The target, a dinitrogenase iron-molybdenum cofactor biosynthesis domain-containing protein: MKIACVVDEENVLAPLQFGSTIFLIDSETKQIEEYENPGFGSMHGGREMAMAAILSLKPDIFIVTPNSLCPGSYSMSLGNVKYAVMDEVNISDVIKNIDKIEKSAVSELEPIMYRE

The starting design, an antibody Fv: VH: EVQLVESGGGLVQPGGSLRLSCAASGFKFIVHTMNWVRQAPGKGLEWVGEIKGEFQDYTTHYAESVKGRFTISRDDSKNSLYLQMNSLKTEDTAVYYCARLPSRYVIVPRRSGDDSPWGQGTTVTVSS VL: DIVMTQTPLSLSVTPGQPASISCKSSQSLLASDGKTLLNWVLQKPGQSPQRLIYEASNRYSGVPDRFSGSGSGTDFTLKISRVEAEDVGVYYCMQHLSPPTFGQGTKLEIK

The predicted pose of the binder on its target:
Amino acid sequence: MKIACVVDEENVLAPLQFGSTIFLIDSETKQIEEYENPGFGSMHGGREMAMAAILSLKPDIFIVTPNSLCPGSYSMSLGNVKYAVMDEVNISDVIKNIDKIEKSAVSELEPIMYRE
Amino acid sequence: EVQLVESGGGLVQPGGSLRLSCAASGFKFIVHTMNWVRQAPGKGLEWVGEIKGEFQDYTTHYAESVKGRFTISRDDSKNSLYLQMNSLKTEDTAVYYCARLPSRYVIVPRRSGDDSPWGQGTTVTVSS
Amino acid sequence: DIVMTQTPLSLSVTPGQPASISCKSSQSLLASDGKTLLNWVLQKPGQSPQRLIYEASNRYSGVPDRFSGSGSGTDFTLKISRVEAEDVGVYYCMQHLSPPTFGQGTKLEIK
Repeated sequence: MKIACVVDEENVLAPLQFGSTIFLIDSETKQIEEYENPGFGSMHGGREMAMAAILSLKPDIFIVTPNSLCPGSYSMSLGNVKYAVMDEVNISDVIKNIDKIEKSAVSELEPIMYRE
Repeated sequence: EVQLVESGGGLVQPGGSLRLSCAASGFKFIVHTMNWVRQAPGKGLEWVGEIKGEFQDYTTHYAESVKGRFTISRDDSKNSLYLQMNSLKTEDTAVYYCARLPSRYVIVPRRSGDDSPWGQGTTVTVSS
Repeated sequence: DIVMTQTPLSLSVTPGQPASISCKSSQSLLASDGKTLLNWVLQKPGQSPQRLIYEASNRYSGVPDRFSGSGSGTDFTLKISRVEAEDVGVYYCMQHLSPPTFGQGTKLEIK
């Protein structure tokens, strides 16, 4: 499976508009792809820009942190990815928990996860 | 900006030990495979060894010429790479480079100029 | 270990003329994902090495378009369409299909 997430400068999972880096993690090949996040630091539409970039990578799973999604970015991604909800942990903790992340992924989120 | 800065080089007697350090900045060190490459005076580049990231279990590989004598380690919290050199020989005299070489396990799309950074090197001289 | 063999070991070129460097590997550098894991590196006099070409034929950002790489399997070529004074140095091919290994280097000089 391919798992996408956004991290900040300290390698901590971050909301879509506040992380500088998109990681695409392939659990089968043990490969990681690293991309600049075009939504980082944007005053307008940063979450949608980040989500568009993430979706272009065709991940199976997107890791969702608190306050990461808005209605727009959720609408873009719904039906195209599964979601794994996580706290803002270090990328090392994501790597250690890949199997758990894959098993916990869901097709839809509760509204609290994608409000303004 | 991407930087790799080596330190710890110096003069050492045969049979001695030395520890090199490499400080990394400007890229996601924690996910990357890191390498040591050396160059003896007037000679070509020789790969010394690698250490992979956590996703590849920090697996190490070494050139046969240094195997059993050199140990590569990393500290991801400090963005630092290390080379412990034991049982040094005169043949180990070289400039030692820290490098992020291209890797099968970490892919950086080609928009950036930092895809394969090298440091400036640190000189190790093994002499009586 | 995959052995990388470069020819020639030395080149002397008139400015403005083309240059060609050959690199052969002891086994195919084609990975299972279809990528050819061959790179070219330049070390200018008194400098640390710098990247030029990845995956046999792709220039890194900032590399002039007079540099081109080609080849597949075990046979690879670096070409410089018009050599300039700044191109002097030692060129290395490098593979990363297995633990990395370098060619012996090709020294490029201006006549």

The site centers on a target strand running from Lys30 to Glu36, which heavy-chain CDR-H3 pairs with through backbone hydrogen bonds. CDR-H1 and CDR-H2 reach the neighboring surface, including target Phe23 and Ile25 and a helix bearing Ile91, Ser92, Ile95 and Lys96. Residues are numbered sequentially along each chain, not by an antibody scheme. All structures and effects on binding come from a computer model's assessment of the interface, not from measurement.

## Mutant 1

What does heavy-chain Arg104Ser + Arg111Gln do to the starting design?

Computed binding is about the same, so the starting design stays. Heavy-chain position 104 keeps its hydrogen bond to target Gln31, which is made through the backbone and need not depend on arginine. Heavy-chain Arg111 has no stable partner, and glutamine only grazes target Glu36.

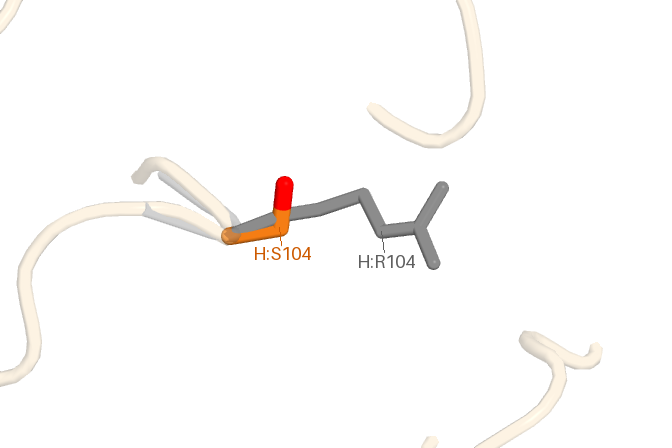
Heavy-chain Arg104Ser is shown with the old side chain gray and the new one orange; target residues, blue in close-ups, are too distant to be drawn here. In every panel, a dashed line is a polar contact in that particular model; the text counts only contacts that most of the models share.

## Mutant 2

How does heavy-chain Val31Trp + Arg104Gln fare?

Predicted affinity is far lower, and the model cannot place the antibody reliably. Heavy-chain Val31 rests against target Phe23 and Ile32, where tryptophan may be too large. The glutamine replaces a residue that bonds through its backbone, but its effect is not separated.

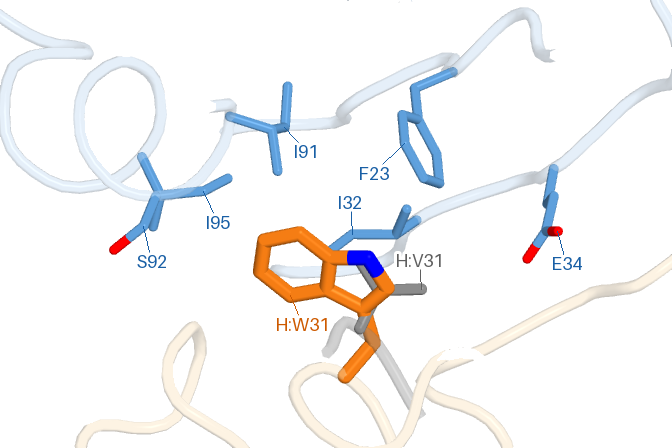
Heavy-chain Val31Trp is shown with target Phe23, Ile32, Ile91 and Ile95.

## Mutant 3

What comes of heavy-chain Phe55Trp + Ile107Tyr?

The calculation strongly disfavors the pair and yields no trustworthy complex. Heavy-chain Phe55 nestles among target Ile25, Asp26, Lys30, Ile32 and Ile95, while heavy-chain Ile107 pairs with the target strand and lies against its Glu33. Extra bulk could disturb either fit.

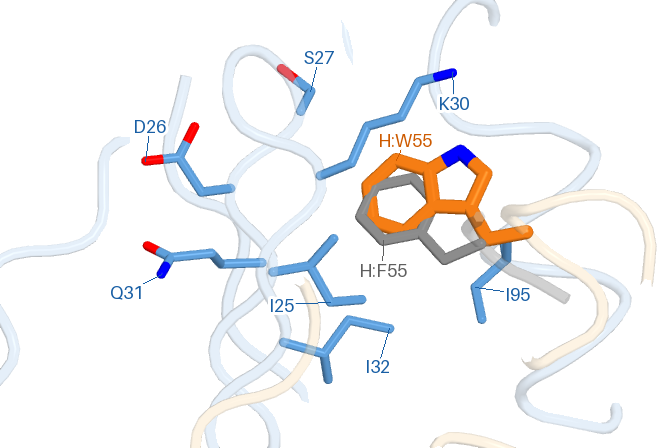
Heavy-chain Phe55Trp appears among target Ile25, Lys30, Ile32 and Ile95.

## Mutant 4

Does heavy-chain Gln56Tyr + Val106Trp make a difference?

It is expected to hurt badly, and the binding geometry becomes uncertain. Heavy-chain Gln56 hydrogen-bonds to the backbone of target Lys30, and heavy-chain Val106 skims target Ile32. The aromatic replacements may cost that bond or crowd the paired strands.

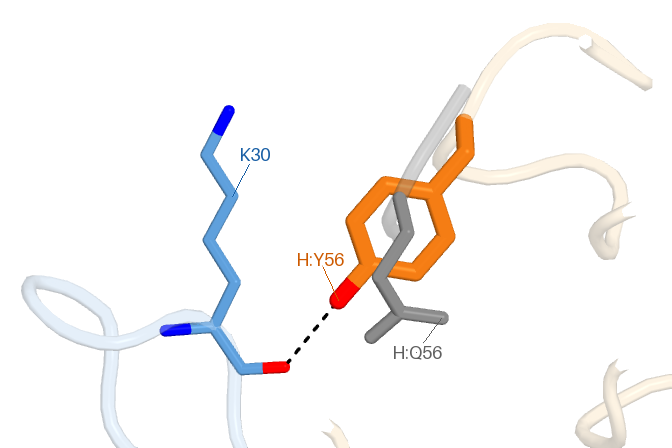
Heavy-chain Gln56Tyr is drawn beside target Lys30.

## Mutant 5

What happens with heavy-chain Phe55Asp + Tyr105Glu?

Computed binding goes down sharply, with no dependable structure to inspect. Both original rings lean on target Lys30, and the phenylalanine also meets target Ile25, Ile32 and Ile95. Acids might seem suited to a lysine, but burying aspartate among isoleucines is probably costly.

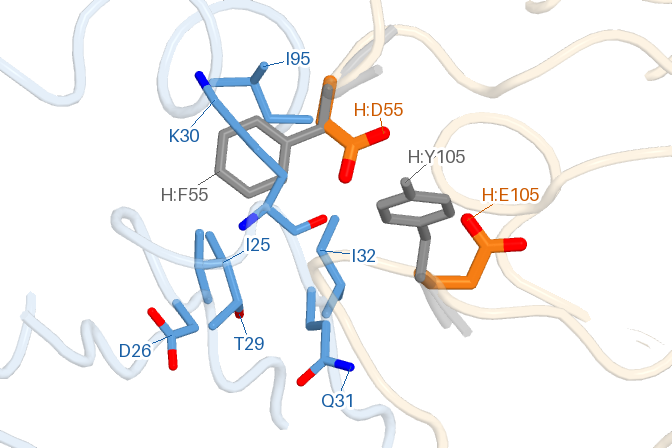
Heavy-chain Phe55Asp + Tyr105Glu is overlaid on the earlier pose, near target Ile25, Lys30, Ile32 and Ile95.

## Mutant 6

How does the model respond to heavy-chain Glu54Arg + light-chain Asp33Phe?

The pair is predicted to diminish binding greatly, leaving the antibody's placement unresolved. Heavy-chain Glu54 forms a salt bridge with target Lys96 and a hydrogen bond with target Ser92, so arginine plausibly turns attraction into repulsion. Light-chain Asp33 only brushes target Gln31.

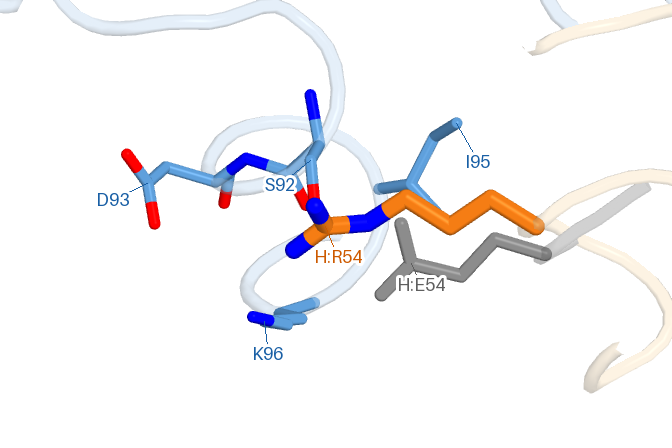
Heavy-chain Glu54Arg is overlaid on the earlier pose, beside target Ser92, Asp93, Ile95 and Lys96.

## Mutant 7

What about heavy-chain Phe55Ser + Arg104His?

Predicted affinity is much lower, and no convincing complex emerges. Small, polar serine probably cannot replace the ring's packing against target Ile25, Ile32 and Ile95. The histidine, at a position whose backbone bonds to target Gln31, may also contribute.

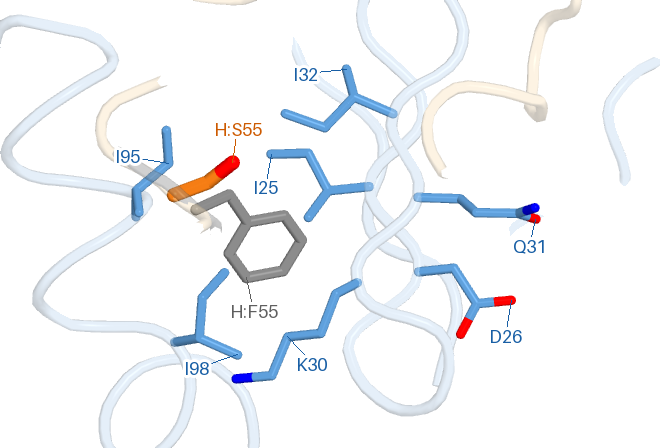
Heavy-chain Phe55Ser is shown with target Ile25, Lys30, Ile32 and Ile95.

## Mutant 8

How does heavy-chain Phe55Leu + Tyr105Ser compare?

Computed binding goes up sharply, making this the best design so far, and both changes carry forward. Leucine loses the contact with target Asp26 but keeps those with Ile25, Lys30, Ile32 and Ile95. Serine gives up tyrosine's packing against target Lys30 while retaining the backbone bond to Ile32.

Nearby, heavy-chain Glu54 now presses against target Ile95, and heavy-chain Val106 against target Ile32. The smaller side chains may let the loops settle closer while keeping the hydrophobic patch covered, though neither change can be credited alone.

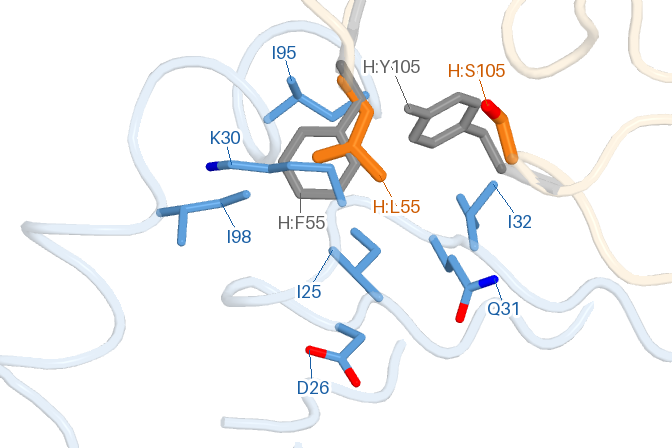
Heavy-chain Phe55Leu + Tyr105Ser appears with target Ile25, Asp26, Lys30, Ile32 and Ile95.

## Mutant 9

What does heavy-chain Glu54Phe + Ile107Tyr do to this new design?

It is expected to hurt severely, and the model finds no reliable arrangement. Phenylalanine cannot reproduce glutamate's bonds to target Ser92 and Lys96. Tyrosine at heavy-chain 107, beside target Glu33, again accompanies a large drop, so either change could be responsible.

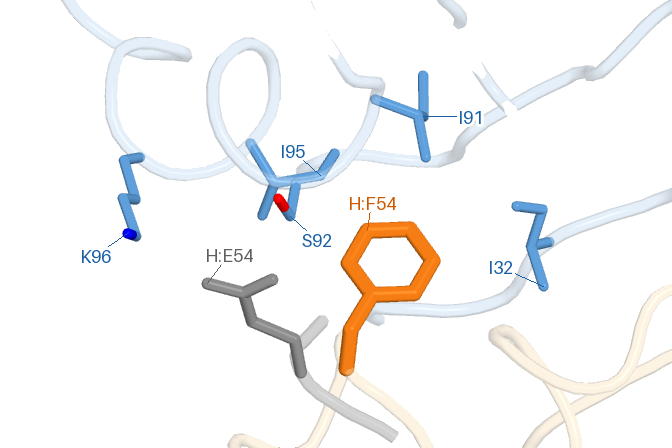
Heavy-chain Glu54Phe is drawn with target Ser92, Ile95 and Lys96.

## Mutant 10

Which way does heavy-chain Leu55Lys + Ser105Ile move the prediction?

Computed binding falls steeply, and the new contacts are too uncertain to read. Lysine brings a charge to the target isoleucines that leucine covers, a likely penalty. Isoleucine at heavy-chain 105 could in principle keep the backbone bond to target Ile32, but its own effect is unknown.

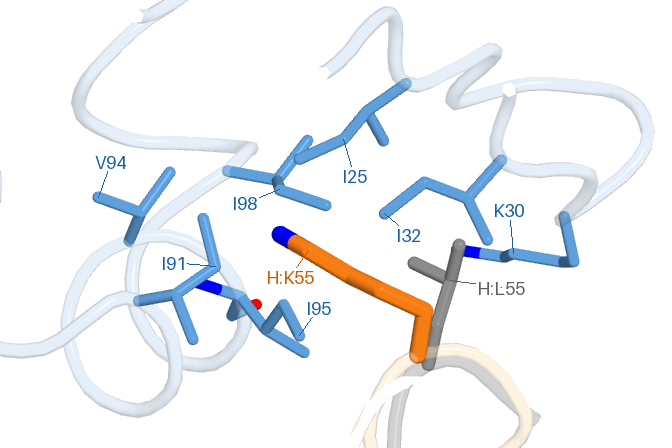
Heavy-chain Leu55Lys is overlaid on the earlier pose, among target Ile25, Lys30, Ile32 and Ile95.

## Mutant 11

What is the effect of heavy-chain Ile30His + Gln56Asn?

This mutant is heavily disfavored by the calculation and has no well-defined placement. Histidine puts a polar ring where isoleucine meets target Ile91. Asparagine, one carbon shorter than glutamine, may fail to reach the backbone of target Lys30.

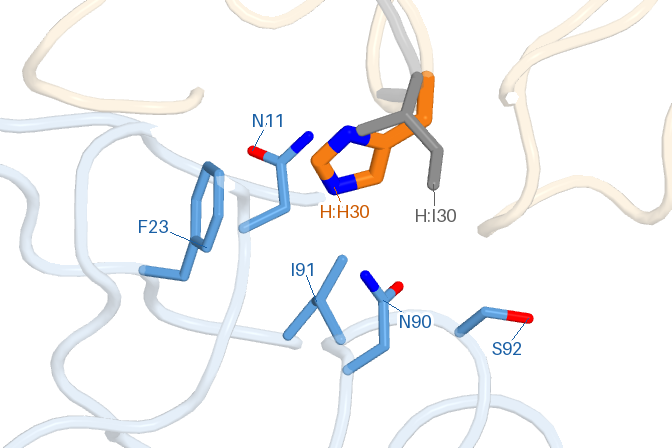
Heavy-chain Ile30His is overlaid on the earlier pose, near target Phe23, Asn90, Ile91 and Ser92.

## Mutant 12

How does heavy-chain Val106Tyr + Val108Arg turn out?

Predicted affinity is far lower. Heavy-chain Val106 sits against target Ile32, whereas tyrosine only skims Ile32, Glu33 and Glu34. Arginine, like the valine it replaces, hardly reaches target Glu34. Heavy-chain Ile30 gains contact with target Ser92, but heavy-chain Leu55 loses target Ile32. Looser packing there may explain part of the drop.

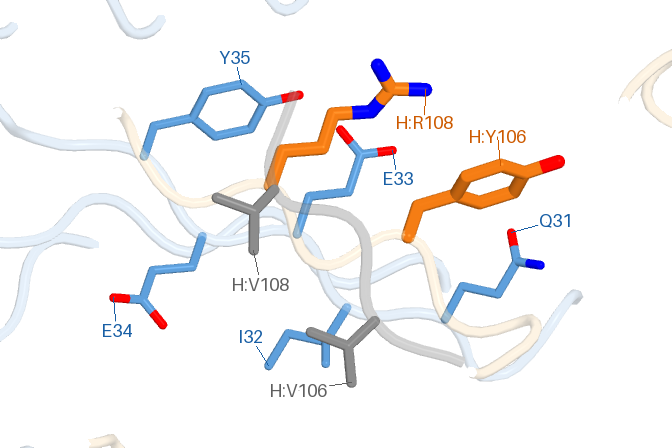
Heavy-chain Val106Tyr + Val108Arg is shown along target Gln31 to Tyr35.

## Mutant 13

What follows from heavy-chain Val31Ile + Pro109Tyr?

The pair is predicted to boost binding, and both changes enter the best design so far. Isoleucine keeps valine's contacts with target Phe23 and Ile32. Tyrosine retains proline's contact with target Tyr35 and adds packing against Glu33 and a backbone hydrogen bond with Glu34. Proline lacks a backbone NH, so replacing it plausibly extends the strand pairing.

Target Glu34 also gains a salt bridge with heavy-chain Arg110 and contact with heavy-chain Val108, while losing its hydrogen bond to heavy-chain His32.

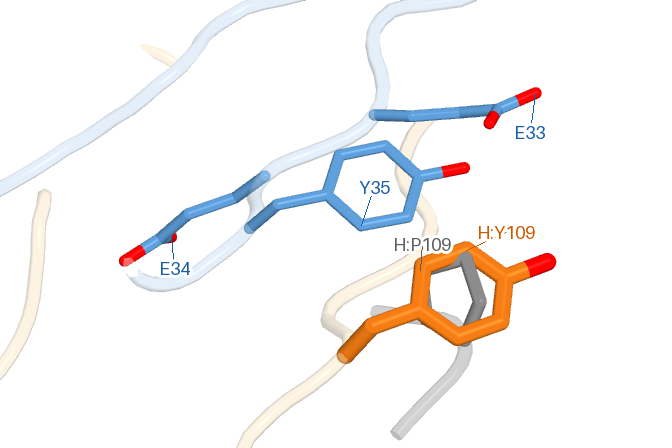
Heavy-chain Pro109Tyr appears beside target Glu33, Glu34 and Tyr35.

## Mutant 14

Does heavy-chain Ile31Val + Ser105Leu shift the outcome?

Predicted affinity is essentially unchanged, and neither change is kept. Valine still meets target Phe23 and Ile32, and the new leucine preserves the backbone bond to Ile32, although heavy-chain Leu55 slips off that target residue. This hints that the previous gain owes more to heavy-chain 109, though the two changes here could offset each other.

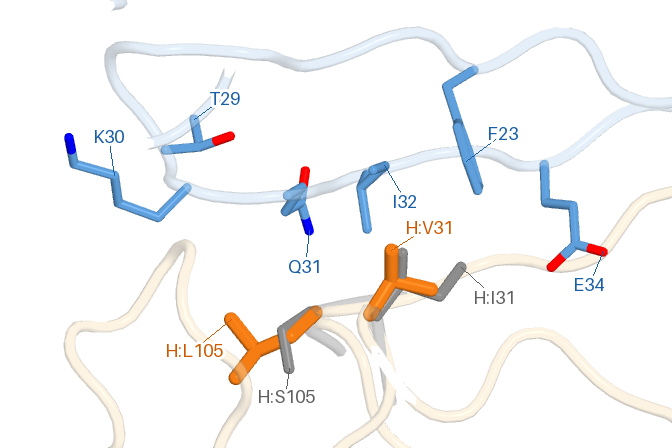
Heavy-chain Ile31Val + Ser105Leu is drawn with target Phe23, Lys30, Gln31 and Ile32.

## Mutant 15

What does the calculation make of heavy-chain Leu55Ser + Tyr109Val?

It disfavors the pair by a wide margin and settles on no credible complex. Serine probably leaves target Ile25, Ile32 and Ile95 poorly covered. Valine still has a backbone NH, but offers less surface than tyrosine to target Glu33 and Tyr35.

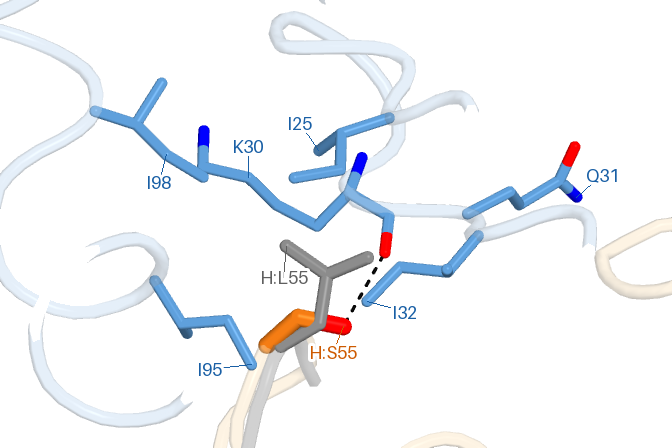
Heavy-chain Leu55Ser is shown among target Ile25, Lys30, Ile32 and Ile95.

## Mutant 16

Where does heavy-chain Lys28Tyr + His32Tyr lead?

Computed binding goes down. Heavy-chain Lys28 hydrogen-bonds to target Asp8 and Asn11 and lies against Thr21, Phe23 and Glu34. Its replacement keeps the Asp8 bond, trades the Asn11 bond for bonds to target Ser20 and Thr21, and reaches Val7. Heavy-chain Tyr32 turns a glancing contact with target Glu34 into a hydrogen bond.

Meanwhile, heavy-chain Glu54, Val106 and Val108 lose packing against target Ser92, Ile32 and Glu34, respectively. The local gains may come at the expense of the wider fit.

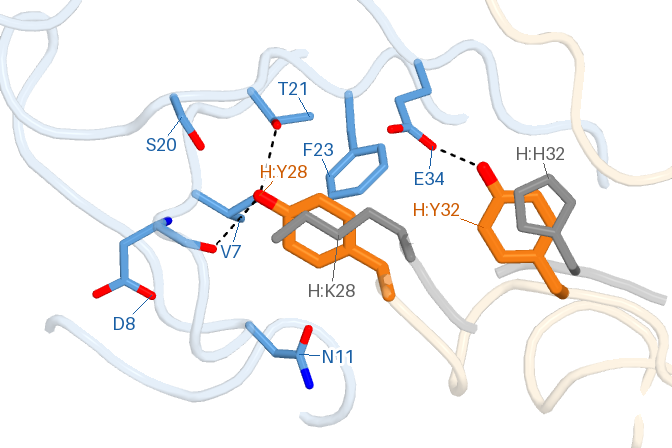
Heavy-chain Lys28Tyr + His32Tyr appears with target Asp8, Asn11, Ser20, Thr21, Phe23 and Glu34.

## Mutant 17

What results from heavy-chain Ser105Thr + Tyr109His?

Predicted affinity is higher, and both changes are kept. Threonine maintains the backbone bond to target Ile32. Histidine preserves the backbone bond to target Glu34, lies against Glu34 and Tyr35, and adds hydrogen bonds to Glu33 and Tyr35.

Heavy-chain Val108 loses its packing against target Glu34, and heavy-chain Arg110 loses a salt bridge with target Glu36. The new hydrogen bonds may outweigh these losses, but threonine's share cannot be separated.

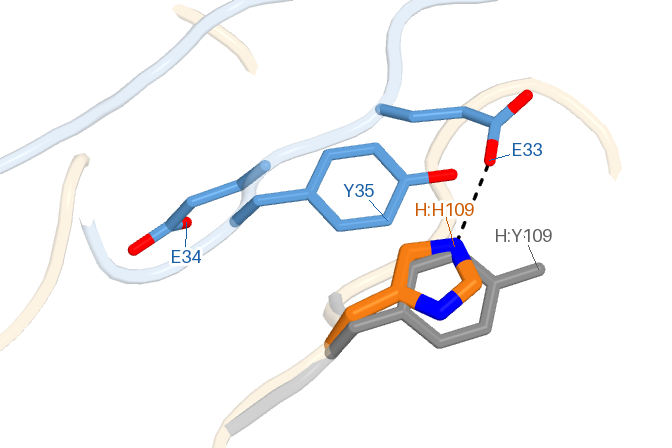
Heavy-chain Tyr109His is drawn beside target Glu33, Glu34 and Tyr35.

## The resulting design

Which design comes out best overall?

Mutant 17 does, with predicted affinity far higher than at the start. It carries heavy-chain Val31Ile + Phe55Leu + Tyr105Thr + Pro109His.

Its sequence: VH: EVQLVESGGGLVQPGGSLRLSCAASGFKFIIHTMNWVRQAPGKGLEWVGEIKGELQDYTTHYAESVKGRFTISRDDSKNSLYLQMNSLKTEDTAVYYCARLPSRTVIVHRRSGDDSPWGQGTTVTVSS VL: DIVMTQTPLSLSVTPGQPASISCKSSQSLLASDGKTLLNWVLQKPGQSPQRLIYEASNRYSGVPDRFSGSGSGTDFTLKISRVEAEDVGVYYCMQHLSPPTFGQGTKLEIK

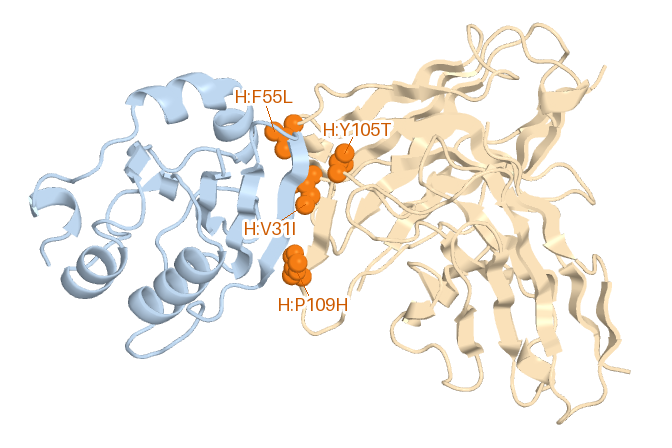
The whole final complex is shown with the target pale blue, the binder pale orange and the side chains that differ from the start as orange spheres.

## What the target wants

What do the predictions favor in a binder?

They favor backbone pairing with target Ile32 and Glu34 through heavy-chain 105, 107 and 109. The favored designs have serine or threonine at 105, though leucine appears tolerated, and isoleucine at 107. At 109 they have a polar ring in place of proline, with histidine reaching target Glu33 and Tyr35.

They also favor moderately sized hydrophobic side chains: heavy-chain Leu55 against target Ile25, Ile32 and Ile95, valine or isoleucine at heavy-chain 31 against target Phe23, and heavy-chain Ile30 against target Ile91. Polar contacts surround this core. Heavy-chain Glu54 pairs with target Lys96, heavy-chain Arg110 and Arg111 with target Glu34 and Glu36, and heavy-chain Lys28 and Gln56 supply hydrogen bonds.

On the heavy chain, the predictions disfavor mutants with a charged, very small or oversized residue at 55, without the acid at 54, or with large aromatics at 31, 56, 106 or 107. Because every mutant combines two changes, these preferences for individual positions remain inferences.